# Reshaping a nanobody against a helical face of a DUF3791 protein

The surface this nanobody covers is almost entirely helical, with aliphatic side chains and tyrosines lying among acidic residues and lysines. It belongs to a DUF3791 domain-containing protein from Clostridiaceae.

Target sequence: MSREEKNKIDYMVVCVAEFADKFSVTYKDSYNYLKKYNALNFLIENYEIEHTLSIEDAIEDMILVSKNNGGYLI

Starting nanobody sequence: EVQLAESGGGLVEPGGSLRLSCAASGRGVYIVDAGWGRQAPGKQRELVATITLRGSTEYVDSVKGRFTISRDNAKNTVYLQMNSLKPEDTAVYYCNAESLTGELEFVDSWGQGTQVTVSS

Backbone model:
């Protein structure tokens, strides 16, 4: 596994965990929500930009993307 | 695909110690939350210790102060240090892990178990 692949996985782990903390849900619930409302795909597709932002900015991006795709957590 | 391999079980006398290990394997697998369950003969499986991604731990009362769960993320491995073992700790011990794979799929897995026997 390449270092870039590992870095992306590590980043995704952190983002899902931080989103879980923000909304006081389990990691599993956070993962399922973000996957259902396409926020995980957004992070994968925009990794090069998103991983340079603060974690708070990345979380806000995930909230907005999820909401635009039918999500309800604000 | 995630596979969990437990090791470290065995036969010990009361008051003895064992250290269980659970190694996760799979392409790009990352253990998120993990735990140890046990199942004694004729009983339902019970979760006895858990550890979160951030290292927070929880224990059932019957093992508090005697068991310590820990993790080594670089090795994708979770440990259970069991001290002051009692006959009532006799069970098959199963590793549980919620993992993220290299394909970014979330997987909840259990190992096949390792026998711990504390002889009276």
């Amino acid at each position: 596994m390449s270092r870039e692949e590992k870095n992306k996985i590590d980043y995704m782990v952190v983002c899902v965990a931080e989103f879980a903390d923000k909304f006081s849900v389990t990691y599993k619930d956070s993962y399922n929500y973000l996957k259902k409302y396409n926020a995980l795909n957004f992070l994968i597709e925009n990794y090069e930009i998103e991983h340079t932002l603060s974690i708070e900015d990345a979380i806000e991006d995930m909230i907005l993307v999820s909401k635009n795709n039918g999500g309800y957590l604000i | 695909e995630v596979q969990l391999a437990e090791s470290g079980g065995g036969l010990v006398e009361p008051g003895g110690s064992l250290r269980l290990s659970c190694a996760a394997s799979g392409r790009g697998v990352y253990i998120v939350d993990a735990g140890w369950g046990r199942q004694a003969p004729g009983k339902q499986r019970e979760l006895v210790a858990t550890i979160t991604l951030r290292g927070s731990t929880e224990y059932v009362d019957s093992v508090k102060g005697r068991f310590t769960i820990s993790r080594d993320n670089a090795k994708n491995t979770v440990y259970l240090q069991m001290n002051s073992l009692k006959p009532e700790d006799t069970a098959v011990y199963y590793c549980n892990a919620e993992s993220l794979t290299g394909e970014l799929e979330f997987v909840d897995s259990w190992g096949q178990g390792t026998q711990v026997t504390v002889s009276s």

Residues are numbered sequentially along each chain, not by an antibody scheme. Every verdict on binding comes from a predicted score for the interface, and the structures too are computed rather than measured. Each mutant is built from the best design so far, the parent, and compared with it.

## F to W at position 106

In the binder's CDR3, F106 rests against target Y27, K28 and Y31 and makes a backbone hydrogen bond to Y31. What does tryptophan do here?

Predicted binding is much stronger, and the mutant becomes the parent. W106 keeps the same partners, while binder D33 now meets target Y27, binder L100 meets target I9, and binder L104 meets target L40. The broader ring probably covers the tyrosines more fully and settles the surrounding loops.

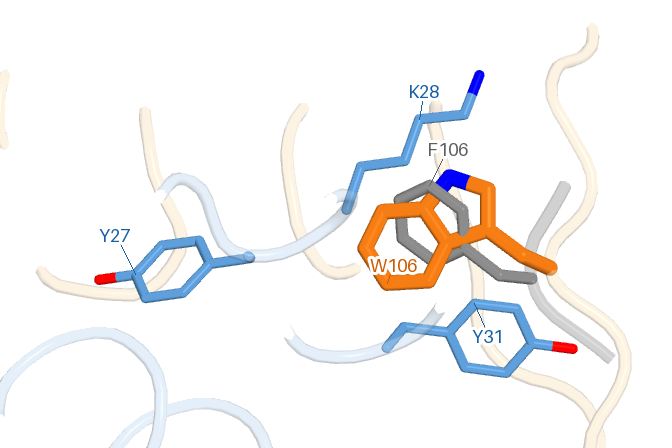
F to W at position 106 beside target Y27, K28 and Y31, with the old side chain gray, the new one orange and target residues blue. Each close-up shows one of several predicted models, with close polar atoms joined by dashes; only those that persist from model to model count as bonds in the text.

## V to L at position 32

Binder V32, in CDR1, leans on target Y27. How does a longer aliphatic side chain fare?

The mutant is inferior by the score, so V32 stays. L32 reaches target V13 as well as Y27, but binder L104 loses target L40. The added length may shift the fit elsewhere.

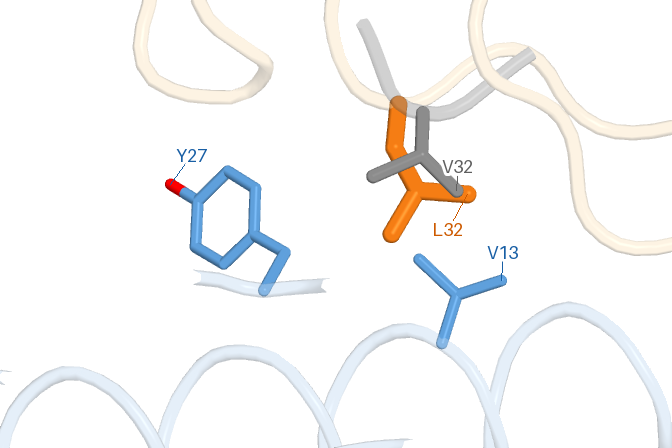
V to L at position 32, with target V13 and Y27.

## G to T at position 102 and E to R at position 103

In CDR3, G102 only grazes target I9, and binder E103 has no lasting partner. What follows when they become threonine and arginine?

The pair is predicted to stabilize the complex, and both substitutions join W106 in the parent. T102 sits against target I9, while binder R103 still makes no steady contact. Threonine may supply packing that glycine cannot, and the charge reversal may suit a target with many acidic residues, but neither effect is isolated.

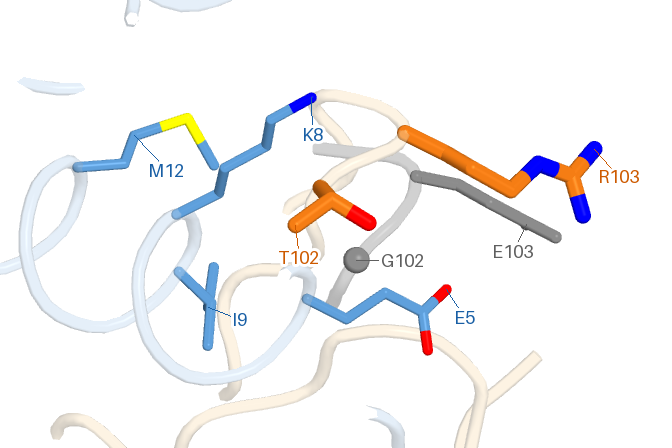
G to T at position 102 and E to R at position 103, with target E5, K8, I9 and M12.

## L to F at position 100

L100 of CDR3 nestles among target I9, M12, V13 and Y31. How does this hydrophobic patch respond to an aromatic ring?

Predicted binding is much weaker, and L100 is kept. F100 retains those partners and adds target L40, but binder Y30 loses target I9 and binder L104 loses target M12. The rigid ring probably displaces its neighbours.

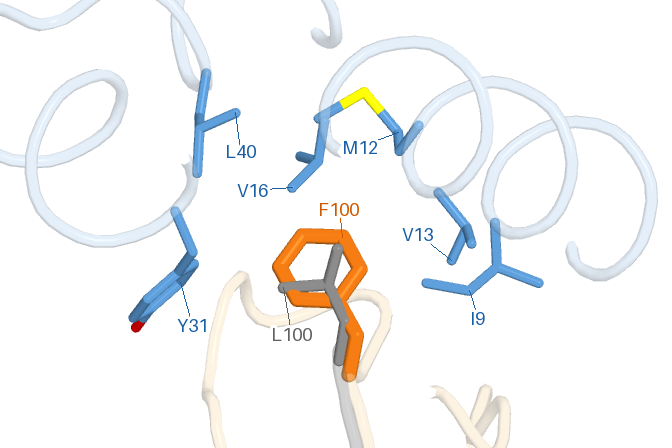
L to F at position 100, with target I9, M12, V13, V16, Y31 and L40.

## G to Y at position 26 and R to V at position 54

G26 in CDR1 has no steady contact, whereas R54 in CDR2 forms salt bridges with target E18 and D21. What happens with tyrosine and valine in their places?

The mutant is far inferior by the score and is set aside. It cannot be placed reliably on the target, so its contacts are unknown. Valine's lack of charge is a plausible cause, though replacing the glycine may also matter.

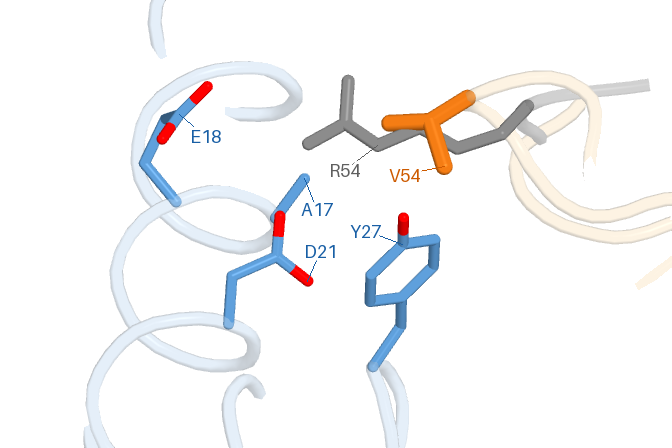
R to V at position 54, with target A17, E18, D21 and Y27.

## W to V at position 106

Binder W106 lies across target Y27, K28 and Y31. What is the effect of a small, branched side chain?

Valine is predicted to destabilize the complex greatly, and the parent keeps W106. No dependable binding arrangement emerges. As the only substitution, it suggests that hydrophobic character is not enough here and that the site favors a broad ring.

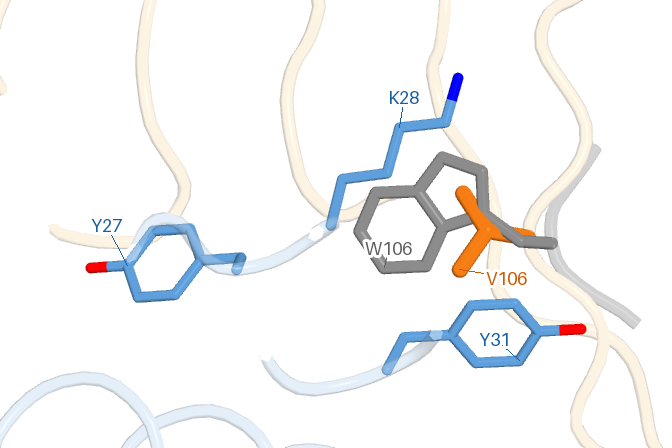
W to V at position 106, overlaid on the parent's pose, with target Y27, K28 and Y31.

## T to G at position 102 and W to F at position 106

Binder T102 touches target I9, and binder W106 covers target Y27, K28 and Y31. What if both return to their starting identities while binder R103 remains?

Predicted binding becomes much weaker, so the parent stands. The mutant's position on the target is uncertain. R103 evidently cannot sustain the gains alone, and the result fits the earlier preference for W106 without revealing the separate worth of T102.

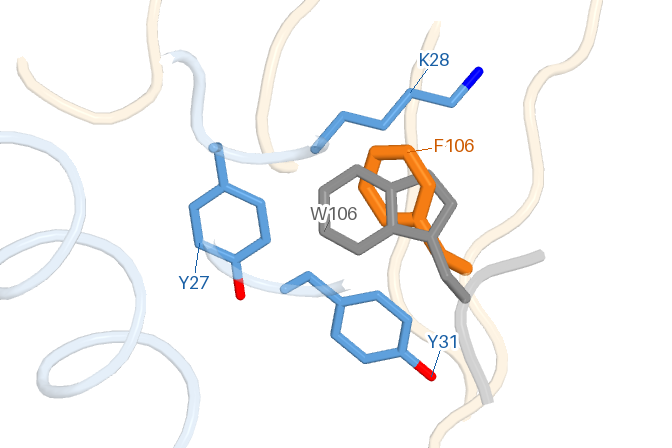
W to F at position 106, with target Y27, K28 and Y31.

## G to H at position 28

Binder G28, in CDR1, brushes target M1, E5 and I9. What comes of giving it a histidine side chain?

By the score, the mutant is far inferior, and glycine stays. H28 only skims target M1, while binder Y30 loses target I9 and binder L104 loses target N41. The side chain may crowd this edge of the site or alter the loop's shape.

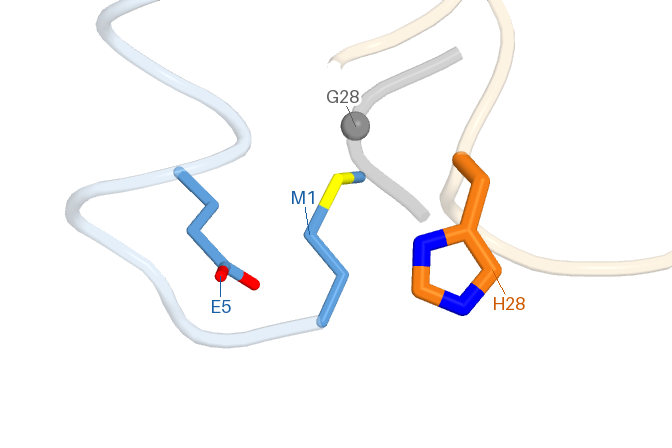
G to H at position 28, with target M1 and E5.

## G to N at position 28

The same binder glycine lies lightly against target M1, E5 and I9. How does asparagine, smaller than histidine, compare with it?

This substitution is predicted to destabilize the complex greatly and is not kept. N28 packs against target M1 and hydrogen-bonds to target E5, so the contacts do not explain the loss. The loop may need a backbone conformation that glycine adopts more easily.

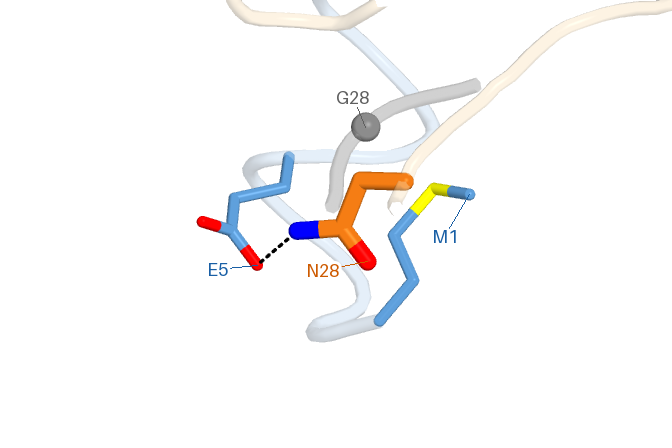
G to N at position 28, with target M1 and E5.

## G to Y at position 28 and L to I at position 100

Binder G28 grazes target M1, E5 and I9, while binder L100 contacts target I9, M12, V13 and Y31. What do tyrosine and isoleucine do together?

Predicted binding is far weaker, leaving the parent unchanged. Y28 meets target M1 and K6 and hydrogen-bonds to D10, but I100 keeps only target V13. Binder Y30 and T102 lose target I9, and binder L53 loses target V13. New contacts at the rim apparently fail to repay lost central packing, although the blame cannot be divided between the substitutions.

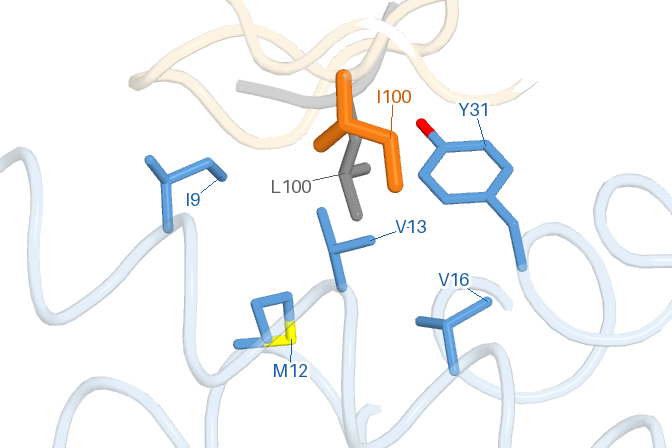
L to I at position 100, with target I9, M12, V13, V16 and Y31.

## G to R at position 28 and R to G at position 54

Binder G28 skims target M1, E5 and I9, and binder R54 pairs with target E18 and D21. What if glycine and arginine trade places?

The swap is far inferior by the score and is dropped. It yields no trustworthy placement. Although net charge is preserved, the acidic pair loses its partner and CDR1 loses a glycine, and either could be responsible.

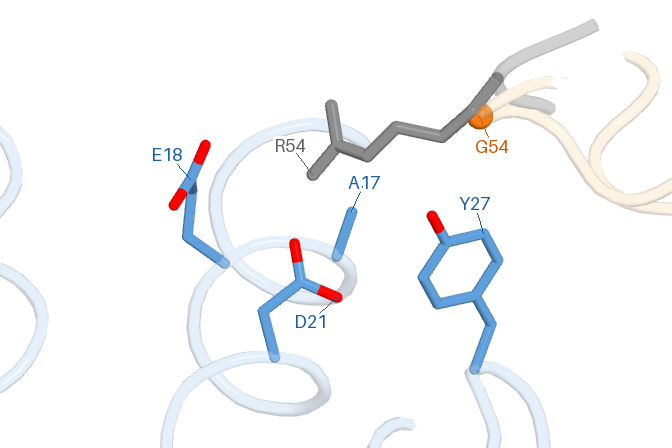
R to G at position 54, with target A17, E18, D21 and Y27.

## R to H at position 54 and L to I at position 100

Binder R54 bridges to target E18 and D21, and binder L100 sits among target I9, M12, V13 and Y31. How do histidine and isoleucine serve?

Together they are predicted to destabilize the complex severely, and neither is retained. The binding geometry is unresolved. Histidine is shorter than arginine and mostly neutral, while isoleucine branches nearer the backbone than leucine, so both may fit poorly.

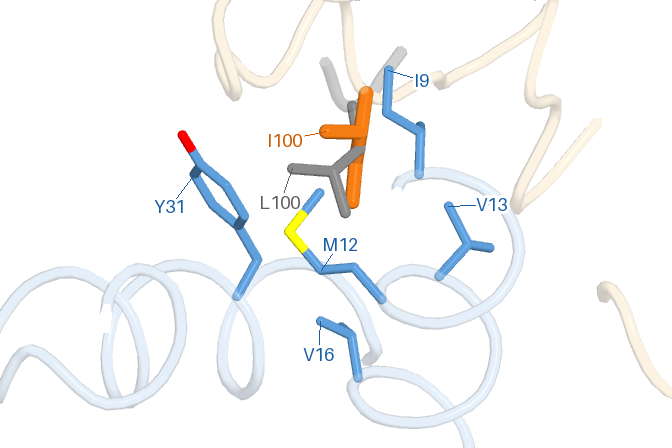
L to I at position 100, shown with target I9, M12, V13, V16 and Y31.

## G to L at position 26 and R to S at position 27

In CDR1, G26 has no regular partner, while R27 lies along target E5 and forms a salt bridge with it. What do leucine and serine change?

Predicted binding is much weaker, so the parent carries on. Neither new residue holds a contact, and binder Y30 loses target I9. The missing salt bridge is a likely contributor, but leucine could also constrain the loop.

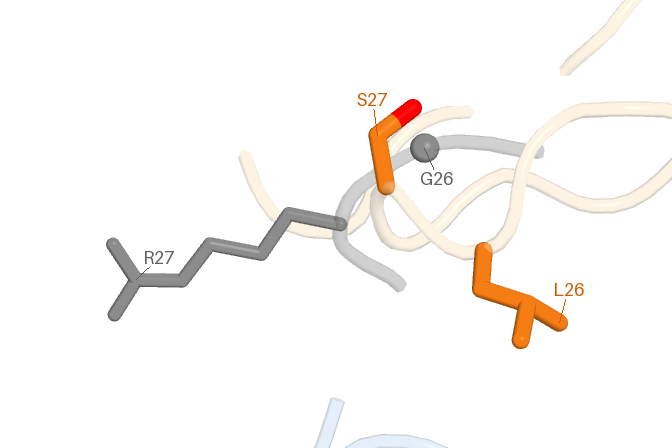
G to L at position 26 and R to S at position 27, with the parent overlaid on the mutant's pose and no target residue near enough to draw.

## R to L at position 54 and T to D at position 101

Binder R54 engages target E18 and D21, and T101 in CDR3 lightly touches target I9 and M12. How does a mutant with leucine and aspartate fare?

It is far inferior by the score and goes no further. Its contacts cannot be assigned with confidence. Leucine cannot form salt bridges, and aspartate would bring a charge beside hydrophobic residues, so both are plausible liabilities.

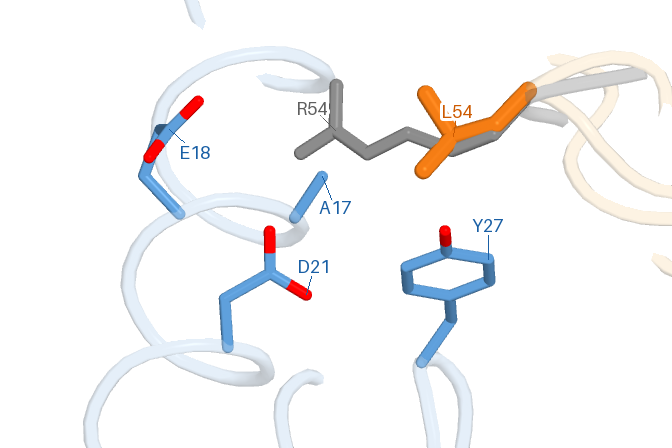
R to L at position 54, overlaid on the parent's pose, with target A17, E18, D21 and Y27.

## E to W at position 105

E105 of CDR3 forms a salt bridge with target K35 in the starting design, but in the parent it merely brushes target Y31. What does tryptophan make of this position?

The substitution is predicted to destabilize the complex greatly, and E105 remains. W105 also just brushes target Y31, so the contacts offer no explanation. Glutamate may provide a looser attraction to the target's lysines, or the large ring may disturb the loop.

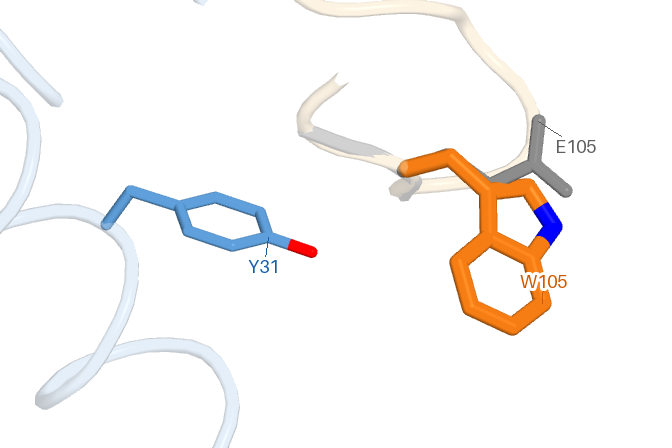
E to W at position 105, with target Y31.

## Y to F at position 30 and R to L at position 54

Y30 in CDR1 rests on target I9, D10 and V13, while binder R54 pairs with target E18 and D21. What results from making both less polar?

Predicted binding is far weaker, and the parent is retained. No reliable docked arrangement appears. Every mutant lacking R54 fares similarly, which points to the lost charge, but a role for the tyrosine hydroxyl cannot be excluded.

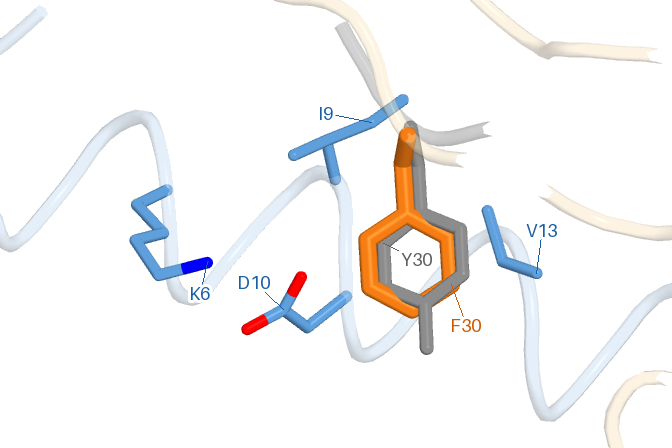
Y to F at position 30, with target K6, I9, D10 and V13.

## E to D at position 98 and W to H at position 106

In CDR3, E98 grazes target K28, and W106 spans target Y27, K28 and Y31. What is the effect of a shorter acid and a smaller ring?

The mutant is far inferior by the score and is not adopted. Its placement is uncertain. Histidine offers less nonpolar surface than tryptophan, consistent with the other results at position 106, though D98 may contribute.

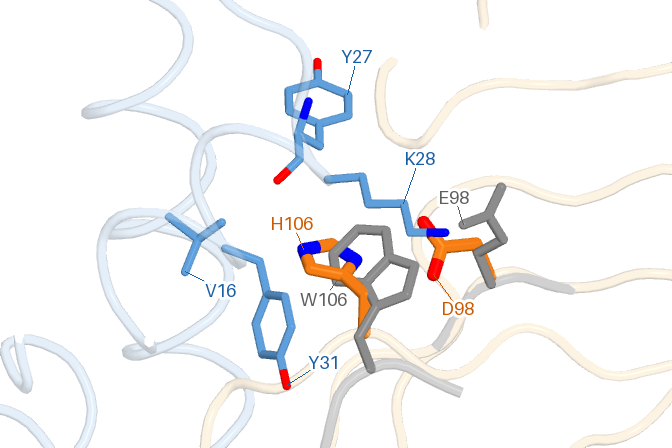
E to D at position 98 and W to H at position 106, overlaid on the parent's pose, with target V16, Y27, K28 and Y31.

## The resulting design and what the target favors

The best design carries F to W at position 106, G to T at position 102 and E to R at position 103. Its predicted binding is much stronger than that of the starting nanobody, and its interface is modelled with confidence.

Final nanobody sequence: EVQLAESGGGLVEPGGSLRLSCAASGRGVYIVDAGWGRQAPGKQRELVATITLRGSTEYVDSVKGRFTISRDNAKNTVYLQMNSLKPEDTAVYYCNAESLTTRLEWVDSWGQGTQVTVSS

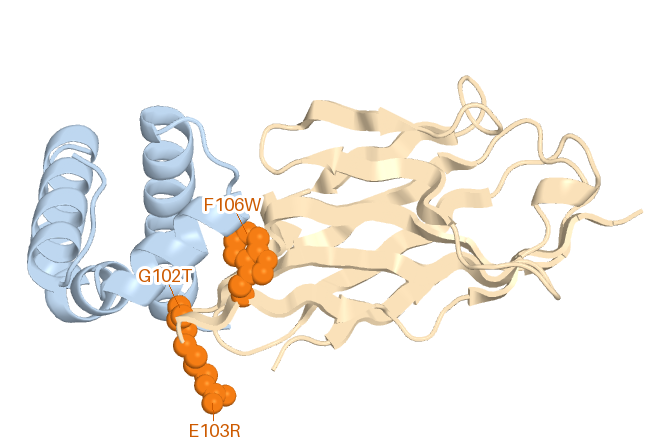
The whole final complex, with the target pale blue, the binder pale orange and side chains that differ from the start as orange spheres.

The predictions favor a broad aromatic ring at binder position 106, with tryptophan the best of those tried against target Y27, K28 and Y31. They favor leucine at 100 for the hydrophobic patch around target I9, M12 and V13, and compact valine at 32. Binder Y30, D33, L53 and L104 complete the packing, with L104 also making backbone hydrogen bonds to target Y31 and K35. Binder T102 and R103 are favored as a pair, though only threonine holds a contact.

The predictions also favor keeping binder R54 opposite target E18 and D21, and binder R27 opposite target E5, although neither arginine is replaced on its own. They disfavor the side chains tried in place of binder G28, extra bulk at 32, 100 or 105, and smaller residues at 106. On this surface, a new contact is a poor guide to predicted binding when it comes at the expense of the packing already in place.